# Designing a minibinder for a Frankiaceae recombinase domain

How can one small protein satisfy oily side chains, charged groups and exposed backbone all at once? That is the problem posed by this site on a resolvase/invertase-type recombinase catalytic domain-containing protein from Frankiaceae. Its helices offer hydrophobic surface, a strand edge offers hydrogen bonds, and nearby loops carry arginines.

Target sequence: MPRTVYGYISSEHADEAEIERLHDQLTQHASAEGLTLAEIFVDRRMPPGRIIRPGLTVLLDAVIRSEAAGVLVADLDHLSSLPAVRRAIEVQIEILGAELLTTTAHPGAAGATSPPTSPAIPLQRPA

Starting binder, 63 residues: RPPGEFSGSETPRFYPPFSRLVARAFAARGEPAAFKDFARRHADVAREAGDEDDFEVLRRLAQ

Predicted complex (target, then binder):
């Protein structure tokens, strides 16, 4: 089976055109990478400081239930404009054993020369 | 509106609360004590971000 991922979109201002564009971006990326994009979850009007989010909570539940390989976002800044909040959300995803993937992979981070993504998130993350 | 879309402080009716999801994750990893440290660290982030609602939830989980 192809790897299953769930997509996540957060729109601080509920900009529907931006949400539609991001939905297409995630869909196109998953198709190009051979990922099974099972569902895209959307949170609207999330303050940048909000860590516990309804759409993200439903996504986390879906990841647990399906043992999904990852969560796909447009880029890390999309999670929040506040670095500490982005890291907190990253930790939420990592404790579930899922990988956080982005559509805007840095060329060096995309790993022409980098090692593959680690298969064992628990060995690397809750340091 | 389409499935999987949420707004504001909406609480999903048919999904477990955040606290239960996270507590289960740490228990499954064999690290149930780490749950409180996770909650405390997230409470600190919420307080510094000025999110009083998240802070109250996370503070209680850390107790």
């Amino acid at each position: 089976m192809p790897r299953t991922v769930y997509g996540y979109i957060s729109s601080e201002h509920a900009d529907e055109a931006e949400i539609e564009r991001l939905h297409d971006q995630l869909t196109q990326h998953a198709s190009a990478e051979g990922l099974t994009l099972a569902e895209i979850f959307v949170d609207r009007r999330m303050p940048p400081g909000r860590i516990i989010r309804p759409g993200l909570t439903v996504l986390l539940d879906a990841v647990i239930r399906s043992e999904a390989a990852g969560v796909l976002v447009a880029d890390l800044d999309h999670l929040s404009s506040l670095p500490a909040v982005r890291r907190a959300i990253e930790v939420q995803i990592e404790i579930l054993g899922a990988e956080l993937l982005t559509t805007t992979a840095h060329p060096g981070a995309a790993g022409a020369t980098s090692p593959p993504t680690s298969p064992a998130i628990p060995l690397q993350r809750p340091a | 509106r389409p499935p999987g879309e949420f707004s504001g402080s909406e609480t999903p009716r048919f999904y477990p609360p955040f606290s239960r999801l996270v507590a289960r994750a740490f228990a499954a990893r064999g690290e149930p004590a780490a749950f409180k440290d996770f909650a405390r660290r997230h409470a600190d982030v919420a307080r510094e971000a000025g999110d009083e609602d998240d802070f109250e939830v996370l503070r209680r989980l850390a107790q």

Structures and binding outcomes alike come from computation, with nothing measured at the bench. Each variant makes replacements in the current lead, the best binder so far.

1. Problem: What does Tyr15Ser do in the binder's first helix? Solution: It is predicted to be harmful. Tyr15 has no stable partner in the starting design, and serine only grazes target Pro54, Thr57 and Val58. The binder shifts and loses backbone hydrogen bonds to target Val42, so the ring may support the interface indirectly.

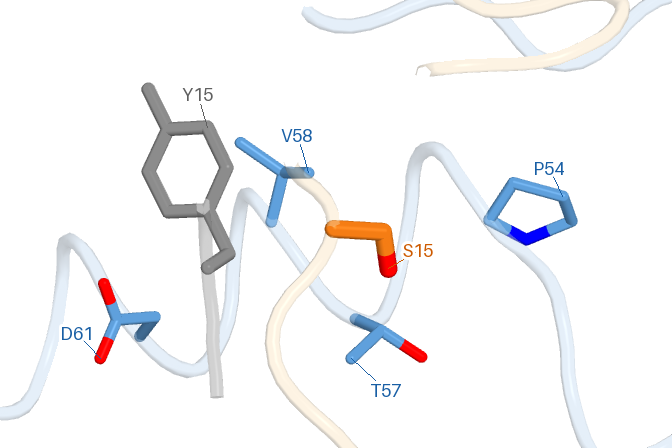
Tyr15Ser near target Pro54, Thr57 and Val58, with the old side chain gray, the new one orange and target residues blue. The close-ups each come from a single predicted structure, whose polar contacts are dashed; the description keeps to bonds found in a majority of the models.

2. Problem: How do Glu5Ile, Ala25Leu and Phe38Trp fare together? Solution: Predicted affinity is lower. On the binder's strand, Ile5 gives up a salt bridge to target Arg44 and meets target His23 instead. In the helices, Leu25 adds contact with target Leu96, but Trp38 loses target Val91 and Ile95. The binder moves, and no single replacement can be blamed.

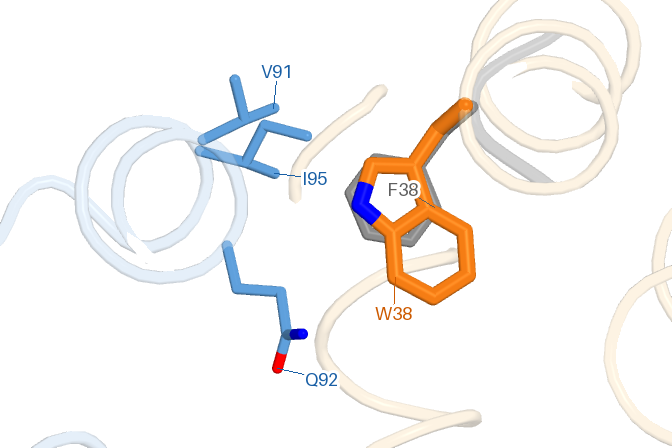
Phe38Trp beside target Val91, Gln92 and Ile95.

3. Problem: What follows from Phe6Asn, Phe26Met and Ala46Gly? Solution: The variant comes out far behind in the prediction. It cannot be placed reliably, so its contacts are unknown. Previously, Phe6 lay against target Pro54, Gly55 and Val58, Phe26 met target Ile95, and Ala46 grazed target Ile51. Removing aromatic rings while adding a helix-loosening glycine may undermine both interface and fold.

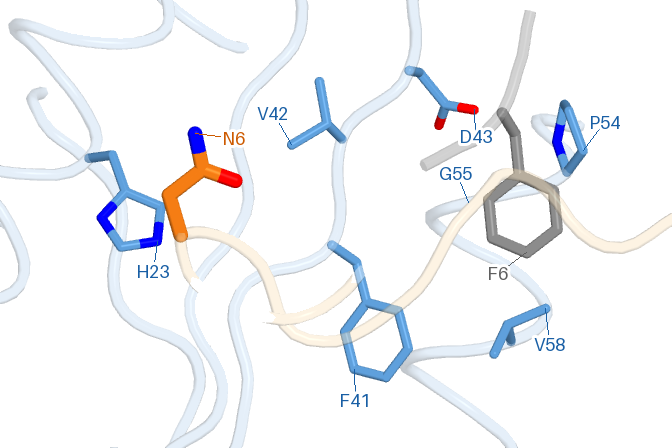
Phe6Asn, overlaid on the earlier pose, near target Val42, Pro54, Gly55 and Val58.

4. Problem: What about Pro3Lys, Arg29Leu and Asp51Glu? Solution: This combination is predicted to be very harmful. Lys3 loses proline's light touch on the target strand, while Leu29 still meets target Ile95. In a binder loop, the longer Glu51 stays against target Arg50 but loses the salt bridge, despite keeping the charge. The binder shifts, and its Phe6 loses backbone pairing.

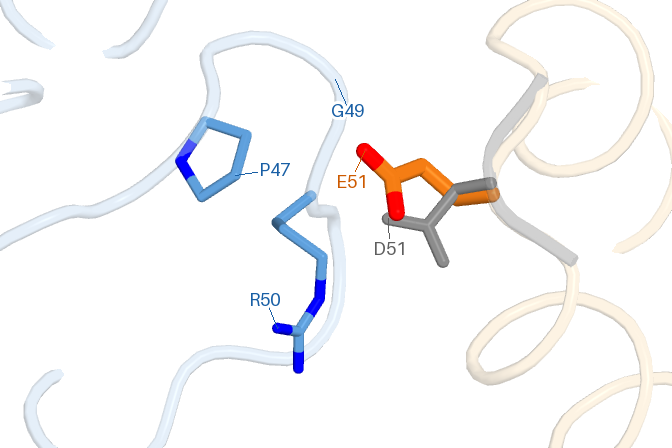
Asp51Glu beside target Pro47, Gly49 and Arg50.

5. Problem: How do the binder's helices take Pro16Ala, Phe26Pro and Val45Asn? Solution: Predicted affinity falls sharply. No dependable binding geometry emerges. Pro16 had no lasting contact, but Phe26 covered target Ile95, and Val45 sat among target Ile51, Ala84 and Val85. A helix-breaking proline and a polar amide in an oily patch are both plausible causes.

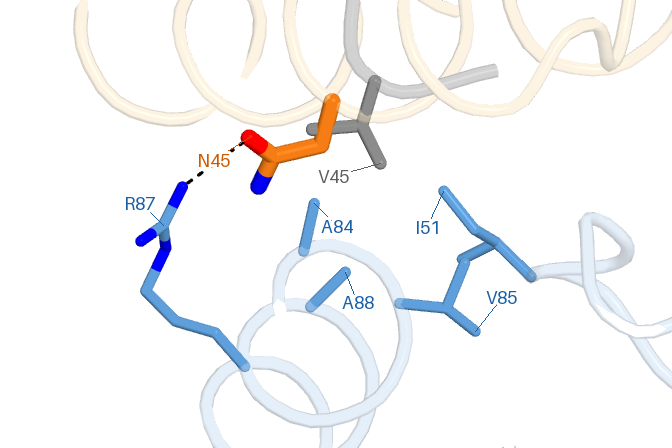
Val45Asn among target Ile51, Ala84, Val85 and Ala88.

6. Problem: What does Arg29Val do alone? Solution: It lands far behind in the prediction. Arg29, in the first helix, rests against target Ile95, whereas the variant has no trustworthy placement. Arginine's long hydrocarbon stem may offer reach that valine lacks, and valine is also less comfortable in helices.

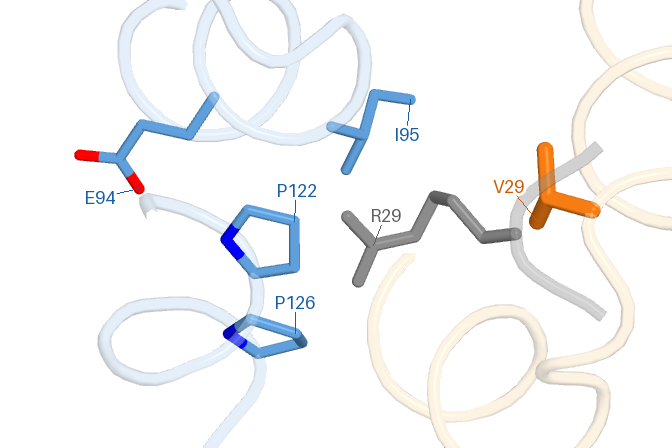
Arg29Val, overlaid on the earlier pose, near target Glu94 and Ile95.

7. Problem: What happens with Gly4Arg, in the loop before the binder's strand? Solution: Predicted affinity is higher, and this variant becomes the current lead. Glycine offered only a backbone hydrogen bond to target Val42. Arginine keeps it and adds, on the target, a backbone bond to Ile40, packing against Phe41 and a salt bridge with Glu39. These gains probably secure the strand pairing.

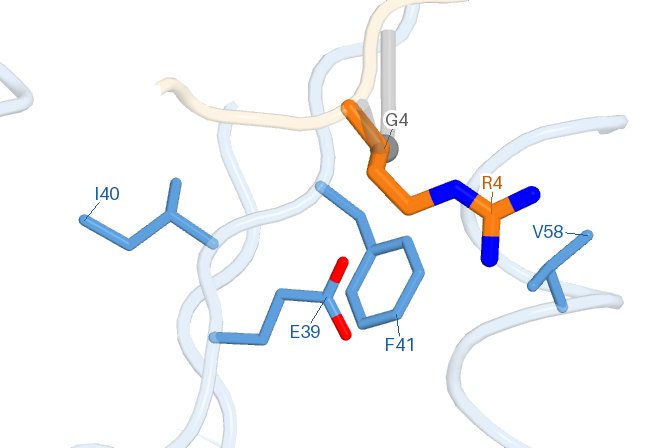
Gly4Arg beside target Glu39, Ile40 and Phe41.

8. Problem: With Arg4 carried forward, what do Phe6Tyr, Ser7Glu and Arg29Leu do? Solution: Together they are predicted to be very harmful. In the current lead, Phe6 pairs with the target strand, Ser7 skims the adjoining target loop and Arg29 meets target Ile95. The variant's placement is too uncertain for contacts to explain the loss.

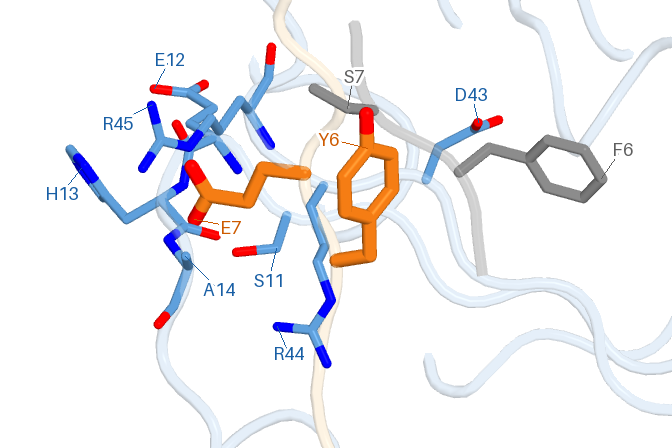
Phe6Tyr and Ser7Glu, overlaid on the earlier pose, near target Asp43, Arg44 and Arg45.

9. Problem: What is the effect of Thr11Ser in the first helix? Solution: Predicted affinity is much lower. Threonine nestles against target Arg50 and hydrogen bonds to it, while serine holds no lasting contact. Both have a hydroxyl, so threonine's extra methyl probably supplies packing and helps orient that group.

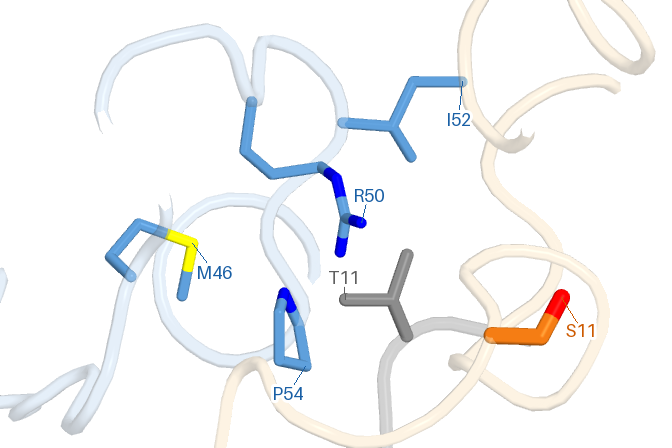
Thr11Ser near target Met46, Arg50, Ile52 and Pro54.

10. Problem: Where do Phe6Ser, Gly8Tyr and Phe14Asn leave the design? Solution: It comes out far behind in the prediction. Both phenylalanines covered target Pro54 and Val58, and their small polar successors leave that patch. Tyr8 lacks glycine's backbone bond to target Arg44, and the binder repositions. Lost hydrophobic cover and lost pairing may both contribute.

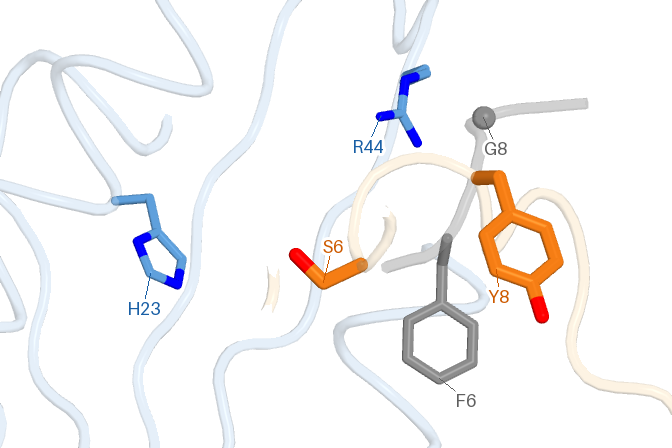
Phe6Ser and Gly8Tyr near target His23 and Arg44, with the old binder overlaid on the new pose.

11. Problem: How do Tyr15Lys, Pro17Thr and His42Ile compare with the current lead? Solution: Modelled binding is much weaker. Tyr15 now rests on target Ile52, which lysine hardly reaches, although Thr17 makes firmer contact with target Thr57. In the second helix, Ile42 loses histidine's contact with target Val91 and its hydrogen bond to the backbone of target Ala88, a bond no hydrocarbon side chain can make.

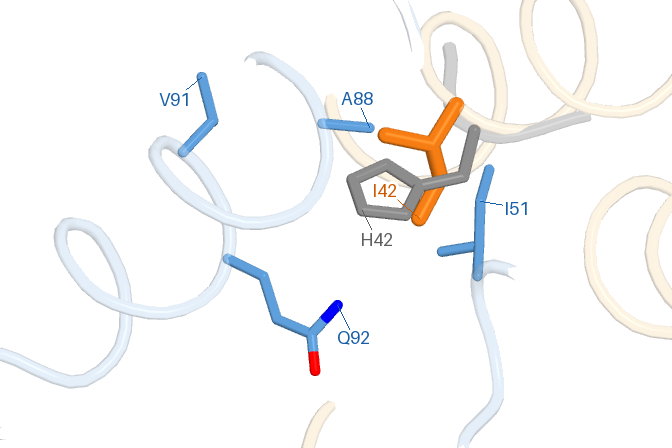
His42Ile among target Ile51, Ala88, Val91 and Gln92.

12. Problem: What comes of Phe6Tyr, Ser7Glu and Ala34Arg? Solution: The set is predicted to be helpful, and all three join the current lead. Tyr6 preserves phenylalanine's packing and backbone bonds, Glu7 gains a salt bridge with target Arg45, and position 34 still has no stable target partner. Binder Asp53 also gains a bridge to target Arg50. Charge pairing may explain the gain, though no replacement is isolated. The contrast with variant 8 casts suspicion on Arg29Leu.

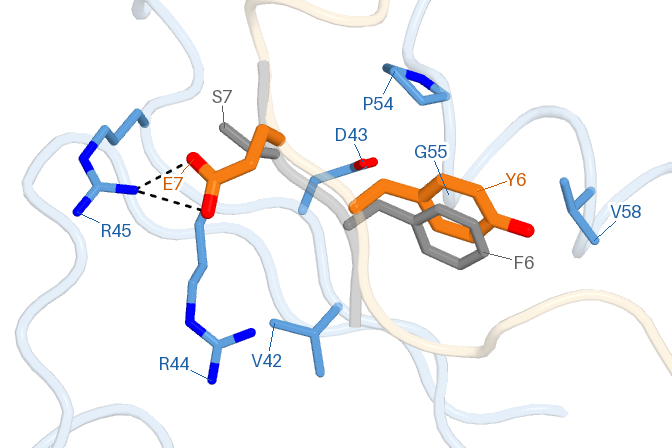
Phe6Tyr and Ser7Glu beside target Val42, Arg44, Arg45 and Pro54.

13. Problem: How does this lead respond to Thr11Ser, Arg24Asn and His42Leu? Solution: Its predicted affinity drops steeply. Ser11 lets go of target Arg50 and Pro54, while position 24 has no steady partner either way. Leu42 keeps some packing but forfeits hydrogen bonds to target Ala88 and Gln92, and the binder shifts. Since Thr11Ser was costly alone, leucine's share is unclear.

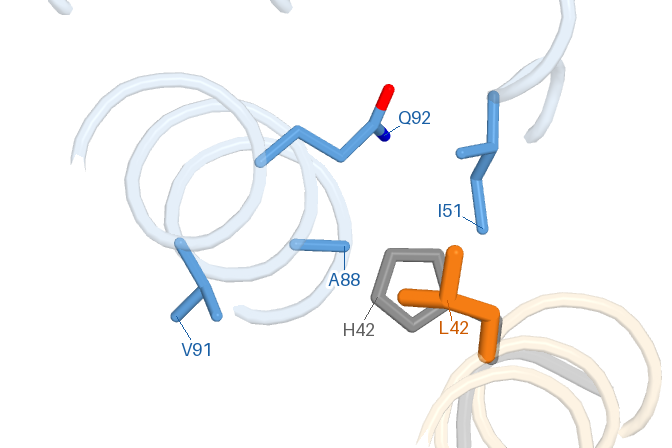
His42Leu beside target Ile51, Ala88, Val91 and Gln92.

14. Problem: What if Thr11Ser and His42Leu come with Arg29Leu instead? Solution: This variant also trails far behind in the prediction. Ser11 and Leu42 lose the same hydrogen bonds as before, and Leu29 only brushes target Ile95. Binder Arg4 regains a backbone bond to target Ile40, lost in variant 12, which apparently does not compensate.

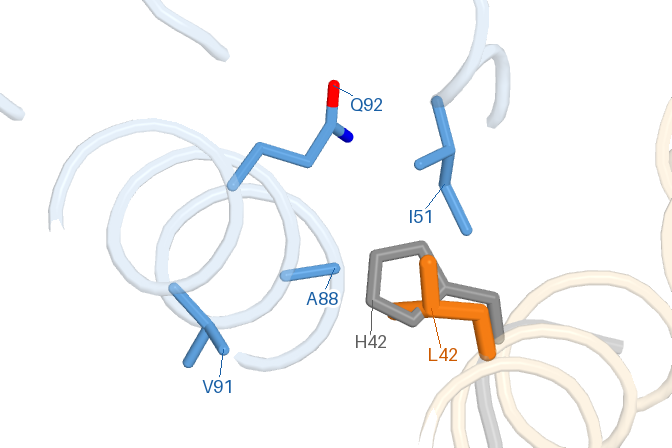
His42Leu with target Ile51, Ala88, Val91 and Gln92 around it.

15. Problem: What do the reversions Arg4Gly and Tyr6Phe do alongside Arg24Asn? Solution: They are predicted to be very harmful as a group. The salt bridge to target Glu39 disappears, and residue 6 switches its backbone bonds from target Val42 and Arg44 to target Ile40 and Val42. Position 24 remains unengaged. The slip suggests that Arg4 may help keep the strands aligned.

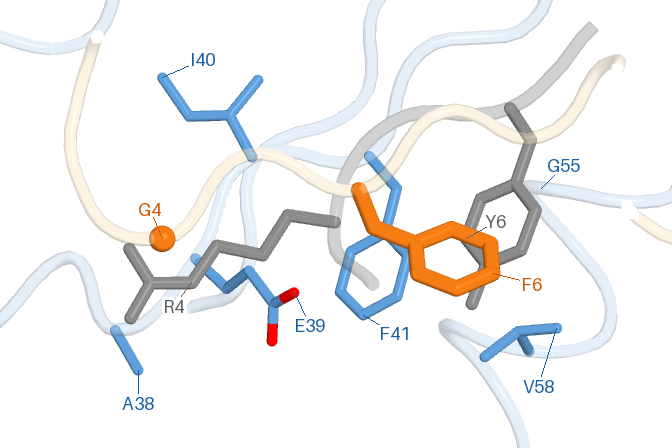
Tyr6Phe and Arg4Gly near target Glu39, Ile40 and Phe41, with the old binder overlaid on the new pose.

16. Problem: What does Arg29Leu do by itself? Solution: Predicted affinity is far lower. Contact with target Ile95 fades, and elsewhere binder Thr11 loses its hydrogen bond to target Arg50. This replacement could therefore account for much of the loss in variants 4, 8 and 14. Arginine's length or charge may matter, but the contacts do not settle which.

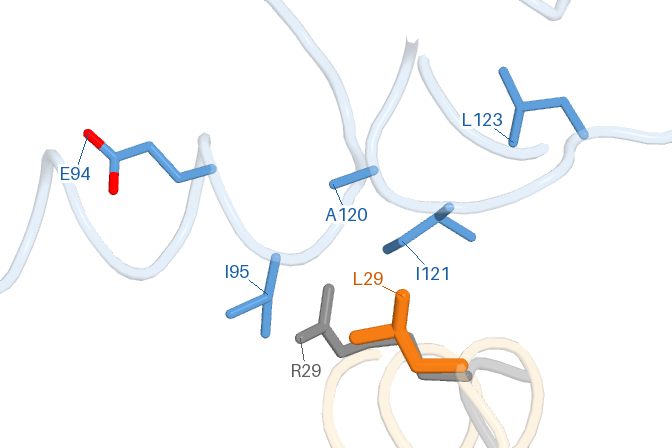
Arg29Leu near target Glu94, Ile95 and Ile121.

17. Problem: How does Thr11Tyr fare? Solution: The prediction puts it far behind the current lead. Tyrosine still lies against target Arg50 and Pro54 but loses the hydrogen bond to that arginine. Taken with the serine result, this suggests that the position needs both packing and a hydroxyl held close to the backbone.

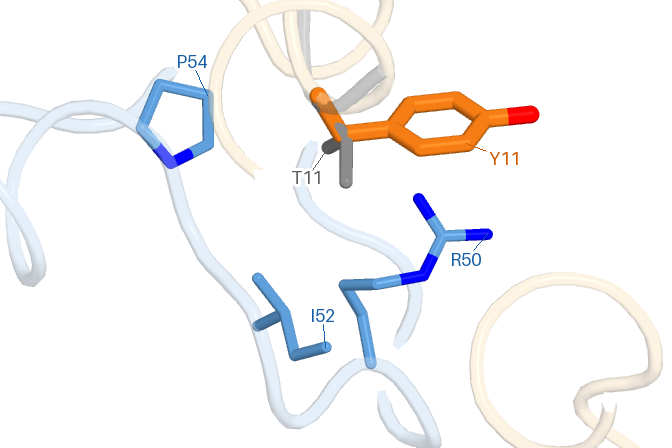
Thr11Tyr beside target Arg50, Ile52 and Pro54.

18. Problem: What does Val22Met do in the first helix? Solution: It is predicted to be harmful. Valine touches target Ile95, and methionine extends to target Gln92 and Leu96 as well. However, binder Phe14 loses target Thr57 and binder Tyr15 loses target Ile52. The longer side chain may gain local contact at the expense of packing along the helix.

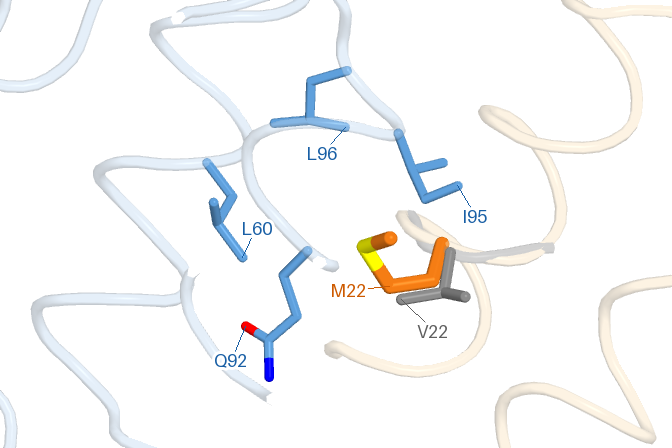
Val22Met among target Leu60, Gln92, Ile95 and Leu96.

The best design overall is variant 12, which carries Gly4Arg, Phe6Tyr, Ser7Glu and Ala34Arg. It comes out far ahead of the start in the prediction, with a confidently modelled interface.

Final sequence: RPPREYEGSETPRFYPPFSRLVARAFAARGEPARFKDFARRHADVAREAGDEDDFEVLRRLAQ

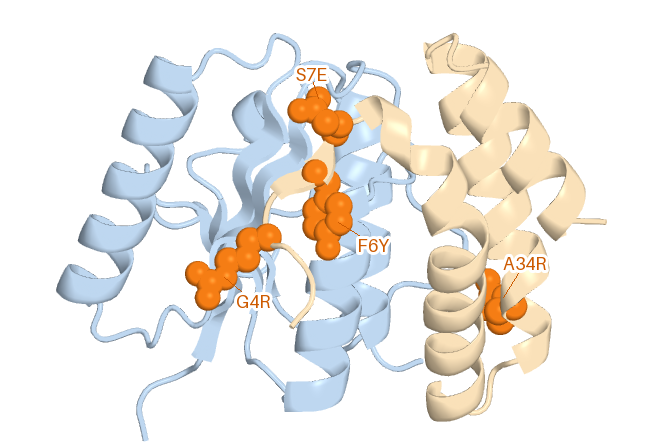
The final complex, with the target pale blue, the binder pale orange and side chains that differ from the start as orange spheres.

The predictions favor a binder whose backbone at positions 4, 6 and 8 pairs with target Val42 and Arg44, surrounded by complementary charges. Binder Arg4 facing target Glu39 is the only gain traced to a single replacement. Acidic side chains meet the target's arginines: binder Glu5 pairs with target Arg44, binder Glu7 with target Arg45, and binder Asp51, Asp53 and Asp54 with target Arg50.

Over the oily surface, the favored design puts aromatic rings at positions 6 and 14 against target Pro54 and Val58, and at 15 and 18 against target Ile52. Binder Val22, Phe26 and Phe38 gather around target Ile95, while binder Val45 covers target Ile51. Single replacements support keeping the binder's Thr11, with its compact hydroxyl, and its long, charged Arg29. The case for hydrogen-bonding His42 rests on combined changes.

The predictions disfavor trading those rings for small polar groups, putting valine or leucine at position 29, resizing Thr11, and adding bulk at position 22 merely to touch more of the target.